# Design review: a minibinder for a type III secretion system chaperone

The starting design is a 90-residue minibinder that lays its first and third helices against a mostly helical surface of a type III secretion system chaperone from Hyphomicrobiales.

Target sequence, possibly one domain of the protein: MTDLEFLTSLIAEVGTRDDDIAGVLRTSPNSWLVRFADVDVEIEHQASRDRLVFASVIGPTLAGNREAVLEALLCYGFLWRQTGGMRMALTEPGGDVLQLFDLEAARIDLATLTNVVVNMADNTRNWRVFLAAAADAGSIAAPAQAPAVDSMIRI

Starting design: SNFEVSFDLNFEGLSKEEFLDKLNDTVTHVLTIRYKYPKAGEKIPEEDRQKLLEIIDKALEEIKKKEEKVPEAKIYAFYFKVLKSGLERM

Predicted starting complex, target first:
Amino acid sequence: MTDLEFLTSLIAEVGTRDDDIAGVLRTSPNSWLVRFADVDVEIEHQASRDRLVFASVIGPTLAGNREAVLEALLCYGFLWRQTGGMRMALTEPGGDVLQLFDLEAARIDLATLTNVVVNMADNTRNWRVFLAAAADAGSIAAPAQAPAVDSMIRI
Amino acid sequence: SNFEVSFDLNFEGLSKEEFLDKLNDTVTHVLTIRYKYPKAGEKIPEEDRQKLLEIIDKALEEIKKKEEKVPEAKIYAFYFKVLKSGLERM
Repeated sequence: MTDLEFLTSLIAEVGTRDDDIAGVLRTSPNSWLVRFADVDVEIEHQASRDRLVFASVIGPTLAGNREAVLEALLCYGFLWRQTGGMRMALTEPGGDVLQLFDLEAARIDLATLTNVVVNMADNTRNWRVFLAAAADAGSIAAPAQAPAVDSMIRI
Repeated sequence: SNFEVSFDLNFEGLSKEEFLDKLNDTVTHVLTIRYKYPKAGEKIPEEDRQKLLEIIDKALEEIKKKEEKVPEAKIYAFYFKVLKSGLERM
């Protein structure tokens, strides 16, 4: 089981590795917030499996083209090999889009932790751009012919 | 600078996974450049807009060539079409 005081020290050190990070806060005994000017990346340690879970808020889906936006988000989940395990979820029906990532806490190092946090912040910004573009795009249909599921799941 | 992914968009000789990785890198680079102008309706310099459209059109062309063999690429086509439509409405 990874020590929470070790994690606190390591996450605080992330704040010194990137000029875009405005601060690091411990929000509970097992959770932290890495604050950029425009993105917050939340980190939580889950003791039951010794994992770190990372989350950031993309934003609401209530803008125009909601159906196409939801399809784009679901399709992103299918690309898990390309995203390295980064994925999107709604927090609740009609809720905000949340970006999620997770990894084992055992033997976590500063470089990995910094890369995950910075990459999540960048991807949050990119998805916000995409949502804005989708809202401006007018009527954009989902893919006209979705691949058959069994033909898409092969390795 | 407002520099796009270079026109080193050579898609020849790629495995299925390498092709998808390259499409992922391409859409990411388009979004990263687009992020410089993040607000809806914010004007992008015409030179950058045209470069982004060229990158998108090349990616869409390559997807169309391979869509029978790599049907997952249609997801990236969907993303590129959304981005293209937004750029054309500017």

On binder helix 1, E17, L20, D21 and N24 gather around target Q82. Further along, binder L31, R34 and Y35 cover the target helix from R125 to F130, and Y35 hydrogen-bonds to target D38. Binder helix 3 makes largely hydrophobic contacts, with I75 against target C75, F78 and L79, and V82 and L83 against target F130. Between them, binder Y79 hydrogen-bonds to the backbone of target A72 and Y76.

All structures and effects described here are a model's predictions, plausible but untested by experiment. Mutations always refer to the binder, and each trial is compared with the parent sequence, the best design up to that point.

## Trial 1: Y35D/R89A

Binder Y35 hydrogen-bonds to target D38 and rests on R125 and V129, while binder R89 bonds to the backbone of target D136 and touches A137. The calculation strongly disfavors the pair, and no reliable binding mode emerges. Aspartate removes the ring and brings a negative charge near target D38, a plausible cause, though losing the arginine may also matter.

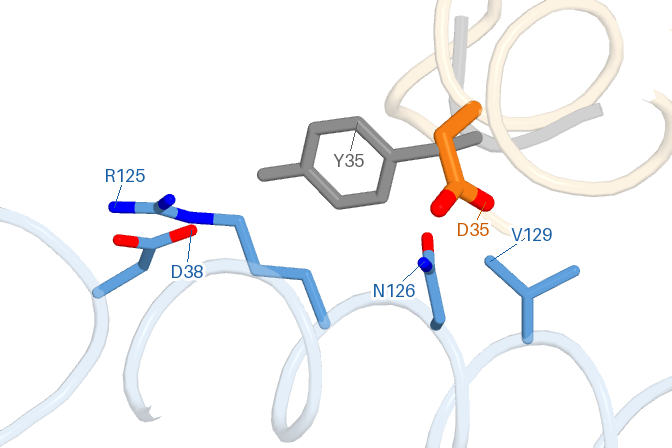
Y35D, overlaid on the parent pose near target D38, R125 and V129, with the old side chain gray, the new one orange and target residues blue. In every panel, a dashed line is a polar contact in that particular model; the discussion ignores those that don't recur across predictions.

## Trial 2: A40K/I75W

Binder A40 has no consistent target contact, whereas I75 sits against target C75, F78 and L79. The predicted effect is strongly negative. The model cannot place the binder with confidence, perhaps because tryptophan is too bulky for the space isoleucine fills.

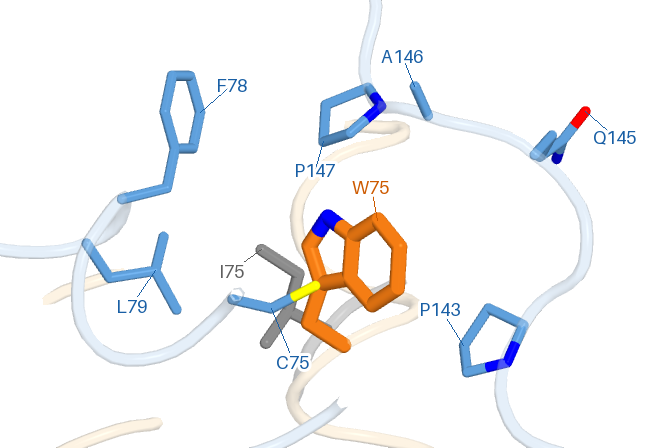
I75W beside target C75, F78, L79 and P147.

## Trial 3: V82I/R89K

Binder V82 touches target F130, A133 and A134, and binder R89 bonds to the backbone of target D136. The calculation favors this variant, which becomes the parent sequence.

The binder shifts: its I82 lies against target F130 and A134, and its K89 bonds to the backbone of target A137. An extra methyl group may fill the hydrophobic patch better, or lysine may suit the backbone contact; the trial does not separate these.

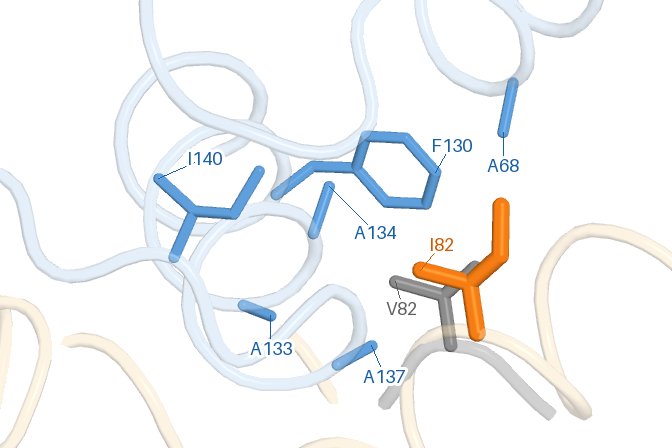
V82I among target A68, F130, A133 and A134.

## Trial 4: I82F/S85Q

Binder I82 rests on target F130 and A134, and binder S85 on target A137. Enlarging both is heavily disfavored and leaves the binding mode uncertain. Both face small alanines, where the helices probably approach too closely for one or both of the larger side chains.

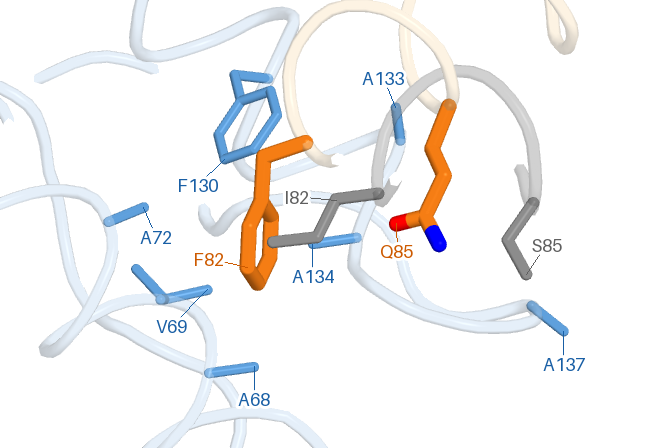
I82F/S85Q near target A68, F130, A134 and A137.

## Trial 5: N24F/F80L

Binder N24 touches target Q82, while binder F80 makes no lasting contact. The pair has a large negative predicted effect.

The new F24 reaches target Q82 and T83, and binder Y35 gains a hydrogen bond to target R125. However, binder E17 and L20 lose target Q82, and binder E72 loses target F78. The phenyl ring may displace this end of the interface, or F80L may disturb the binder's own packing.

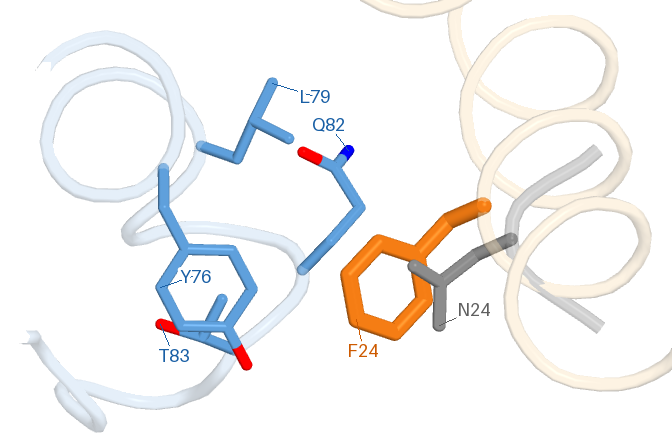
N24F with target Y76, L79, Q82 and T83.

## Trial 6: Y35D/I75M/G86Y

Binder Y35 bonds to target D38, binder I75 meets target C75, F78 and L79, and binder G86 grazes target A133, D136 and A137. The combination is strongly disfavored, with no dependable pose. Y35D is a suspect because trial 1 shares it, but the other mutations could contribute.

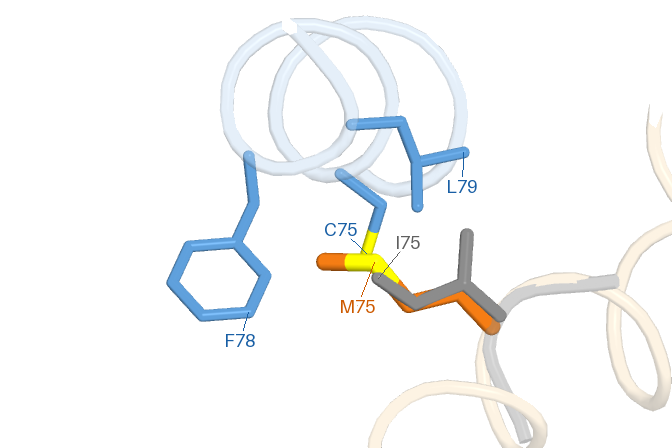
I75M, superimposed on the parent pose, with target C75, F78 and L79.

## Trial 7: Y35F/F78A

Binder Y35 offers its hydroxyl to target D38, and binder F78 covers target A68, E71 and A72. The predicted effect is sharply negative, and the complex is no longer well defined. Either the missing hydrogen bond or the reduced hydrophobic coverage could be responsible.

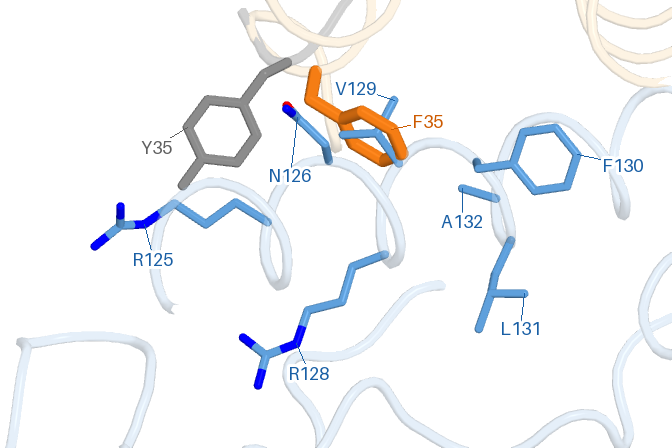
Y35F, overlaid on the parent pose, near target R125, N126 and V129.

## Trial 8: D21S/Y76T/K89W

Binder D21 hydrogen-bonds to target Q82, binder Y76 leans on target L79, and binder K89 bonds to the backbone of target A137. The calculation disfavors this set by a wide margin and finds no convincing placement. Disturbing widely separated contacts together probably leaves too little to hold the pose.

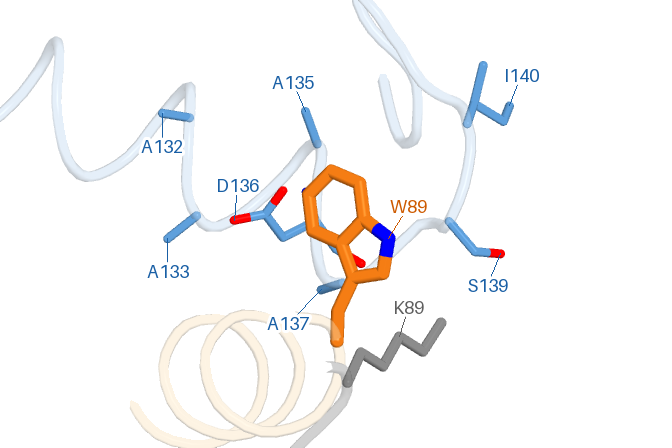
K89W, superimposed on the parent pose, beside target A133, D136 and A137.

## Trial 9: N24H/P38W

Binder N24 lies against target Q82, and binder P38 only brushes target V129 and A132. The predicted effect is positive, and both mutations enter the parent sequence.

Binder H24 keeps the contact with target Q82, binder W38 finds no consistent partner, and binder T32 gains a hydrogen bond to target N126. Histidine's polar ring may suit the neighboring glutamine, while removing proline may let helix 1 settle better. Neither mutation can be credited alone.

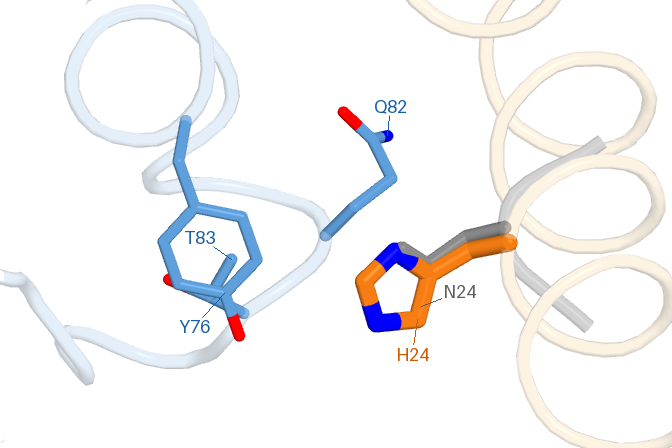
N24H with target Y76, Q82 and T83.

## Trial 10: E72L/Y76N

Binder E72 touches target F78, and binder Y76 touches target L79. The variant is strongly disfavored.

Binder L72 spreads over target F78, L79, P147 and M152, but binder N76 scarcely reaches target L79. The lost aromatic cover may outweigh the new leucine contacts, although removing the glutamate's charge could also be costly.

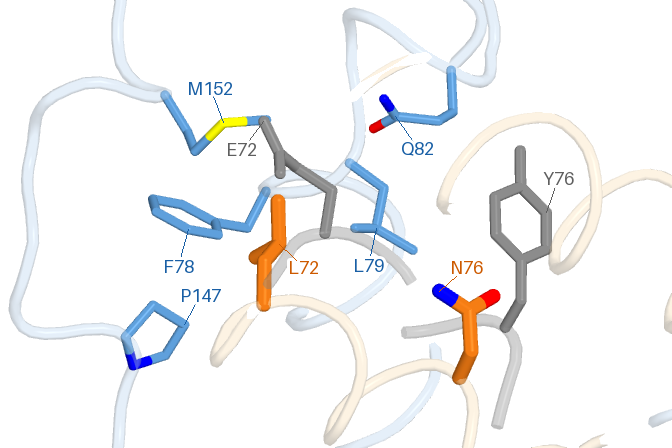
E72L/Y76N near target F78, L79, P147 and M152.

## Trial 11: F78P/Y79I/I82V

Binder F78 covers target A68, E71 and A72. Binder Y79 bonds to the backbone of target A72 and Y76 and, like binder I82, touches target F130. The predicted effect is negative.

Binder P78 meets target E71 and C75, and binder V82 meets target A68, F130 and A134. Binder I79 stays near target A72 and Y76 but has no hydroxyl to bond with them. Binder E17, L20 and E72 also lose contacts. The missing bonds and a proline within helix 3 are both likely costs.

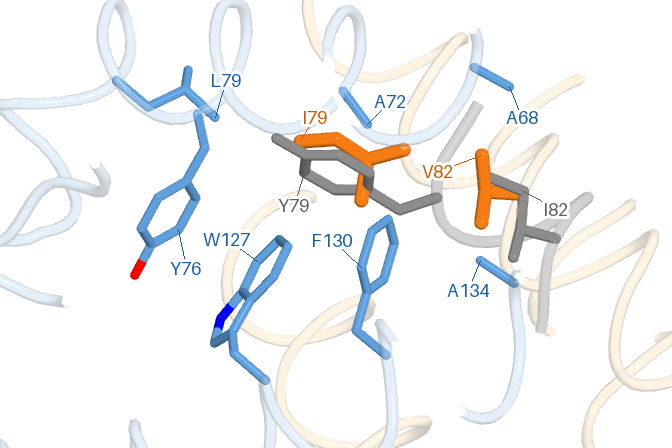
Y79I/I82V among target A68, A72, Y76, F130 and A134.

## Trial 12: L31Q/Y35D

Binder L31 nestles against target N126, V129 and F130, while binder Y35 now bonds to both target D38 and R125. The calculation heavily disfavors the pair and yields no trustworthy pose. Both mutations put polar groups over target V129, probably undoing helix 1's hydrophobic hold.

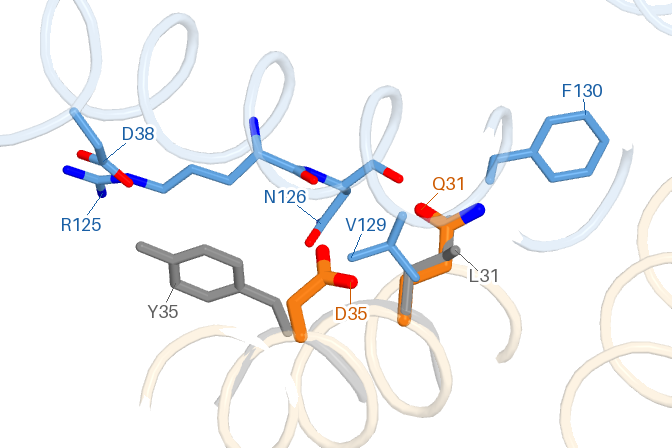
L31Q/Y35D, overlaid on the parent pose, with target D38, R125, N126, V129 and F130.

## Trial 13: T28N/F78M/G86Y

Binder T28 grazes target N126, binder F78 covers target A68, E71 and A72, and binder G86 now lacks a regular partner. The set is favored by the calculation and becomes the parent sequence.

Binder N28 lightly touches target N123 and N126, binder M78 lies along target E71, A72 and C75, and binder Y86 rests on target A133 and D136. Flexible methionine may follow the surface better, and tyrosine adds contact where glycine has no side chain. Their individual shares are unknown, but G86Y, also present in trial 6, is evidently acceptable in this background.

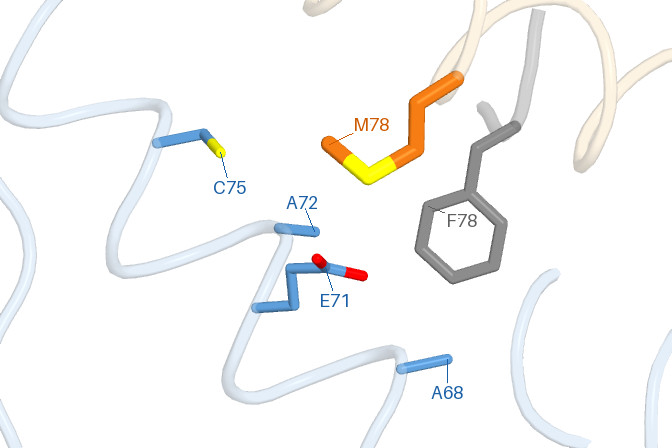
F78M with target A68, E71, A72 and C75.

## Trial 14: D21N/P45T/L83I

Binder D21 bonds to target Q82, binder P45 lies in a loop without regular target contact, and binder L83 touches target F130. The predicted effect is neutral, so the parent sequence stays.

Binder N21 and I83 preserve the old contacts, suggesting that the bond to target Q82 needs no charge. Added contacts, including binder H24 with target T83 and binder I82 with target A133, bring no evident benefit.

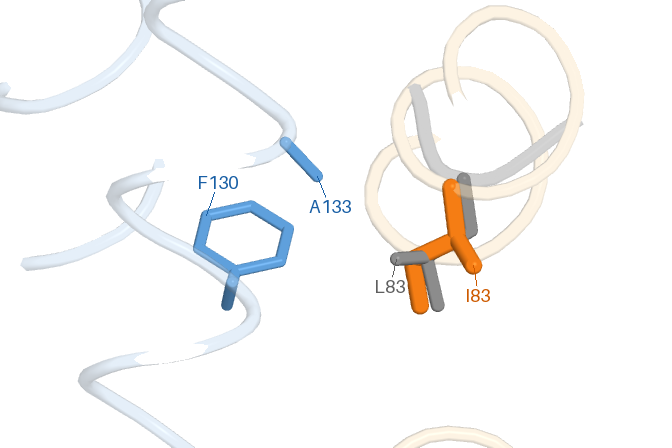
L83I beside target F130 and A133.

## Trial 15: R34M/A77K

Binder R34 rests on target V129, and binder A77 has no stable target contact. The calculation is essentially indifferent, and neither mutation is kept.

Binder M34 still touches target V129, so the aliphatic part of arginine is probably what serves here. New contacts from binder W38 to target A132 and binder Y79 to target W127 make no net difference.

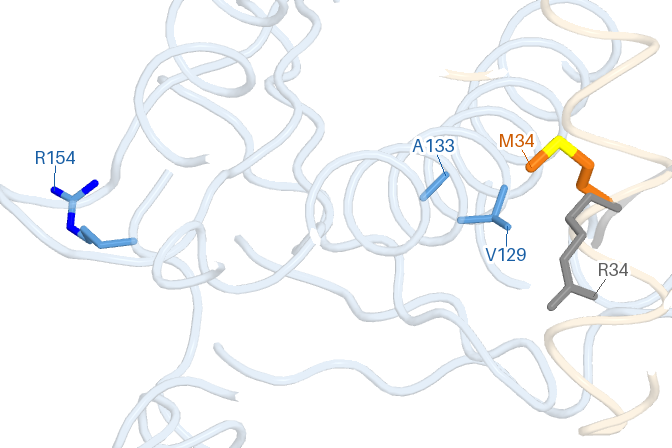
R34M near target V129, A133 and R154.

## Trial 16: E42L/L83I

Binder E42 sits in a loop with no consistent partner, while L83 touches target F130. The prediction is about unchanged, and the parent sequence is retained.

Binder L42 remains unengaged and I83 keeps target F130. As in trial 14, binder T32 adds a backbone hydrogen bond with target N126 and binder I82 reaches target A133. Leucine and isoleucine appear interchangeable at binder position 83.

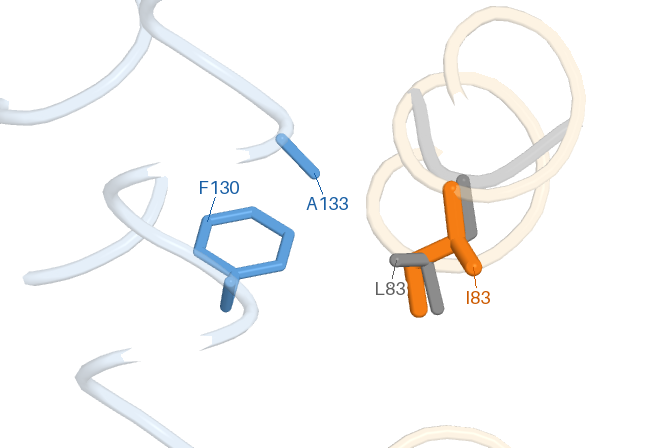
L83I with target F130 and A133.

## Trial 17: Y35D/W38I/Y76S

Binder Y35 bonds to target D38 and R125, binder W38 now lies on target A146 and P147, and binder Y76 covers target L79. The predicted effect is strongly negative, and no reliable pose remains. Losing aromatic packing at separate sites, with possible repulsion from target D38, is the likely explanation.

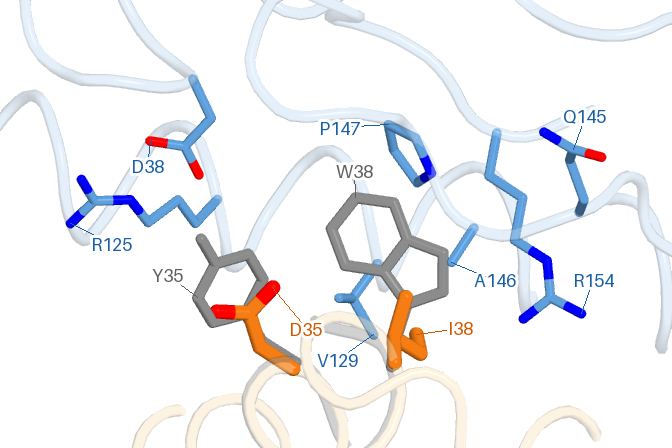
Y35D/W38I, superimposed on the parent pose, near target D38, R125, V129, A146 and P147.

## The resulting design

The best design comes from trial 13 and carries N24H/T28N/P38W/F78M/V82I/G86Y/R89K. The calculation strongly favors it over the start and models its interface with confidence.

Final sequence: SNFEVSFDLNFEGLSKEEFLDKLHDTVNHVLTIRYKYWKAGEKIPEEDRQKLLEIIDKALEEIKKKEEKVPEAKIYAMYFKILKSYLEKM

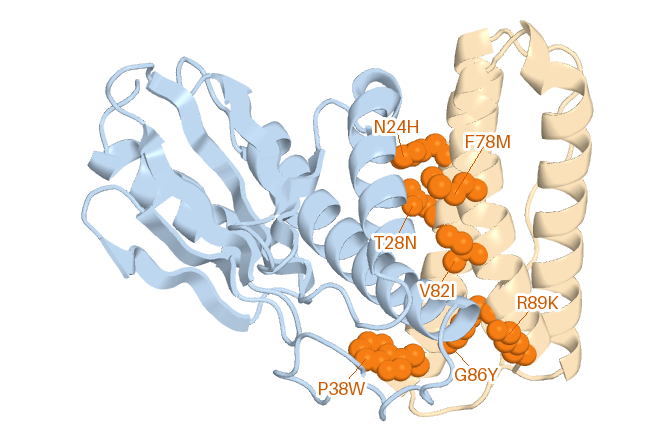
The final complex, with the target pale blue, the binder pale orange and side chains that differ from the start as orange spheres.

## What this target wants from a binder

On binder helix 3, the predictions favor medium-sized hydrophobic side chains: isoleucine at 75 against target C75, F78 and L79, methionine at 78 beside target A72, and isoleucine at 82 with leucine or isoleucine at 83 against target F130. Binder tyrosines complete this face, with Y76 covering target L79, Y79 bonding to the target backbone and Y86 lying over target A133 and D136. Binder K89 reaches the backbone of target A137.

On binder helix 1, the favored designs surround target Q82 with hydrogen-bonding groups at 17 and 21, leucine at 20 and histidine at 24. They keep binder L31 over target V129 and F130, binder T32 bonded to target N126, and binder Y35 bonded to target D38 and R125. Binder W38 adds contact with target A146 and P147. Every variant lacking binder Y35 is strongly disfavored, though each carries other mutations too.

The predictions argue against an acid at binder position 35, large aromatics at 75 or 82, small polar residues at 76, a polar residue at 31, and alanine or proline at 78. These warnings are inferred from combined mutations. Extra contacts alone do not ensure a better prediction: the favored variants refine the fit while preserving the central hydrophobic packing and tyrosine hydrogen bonds.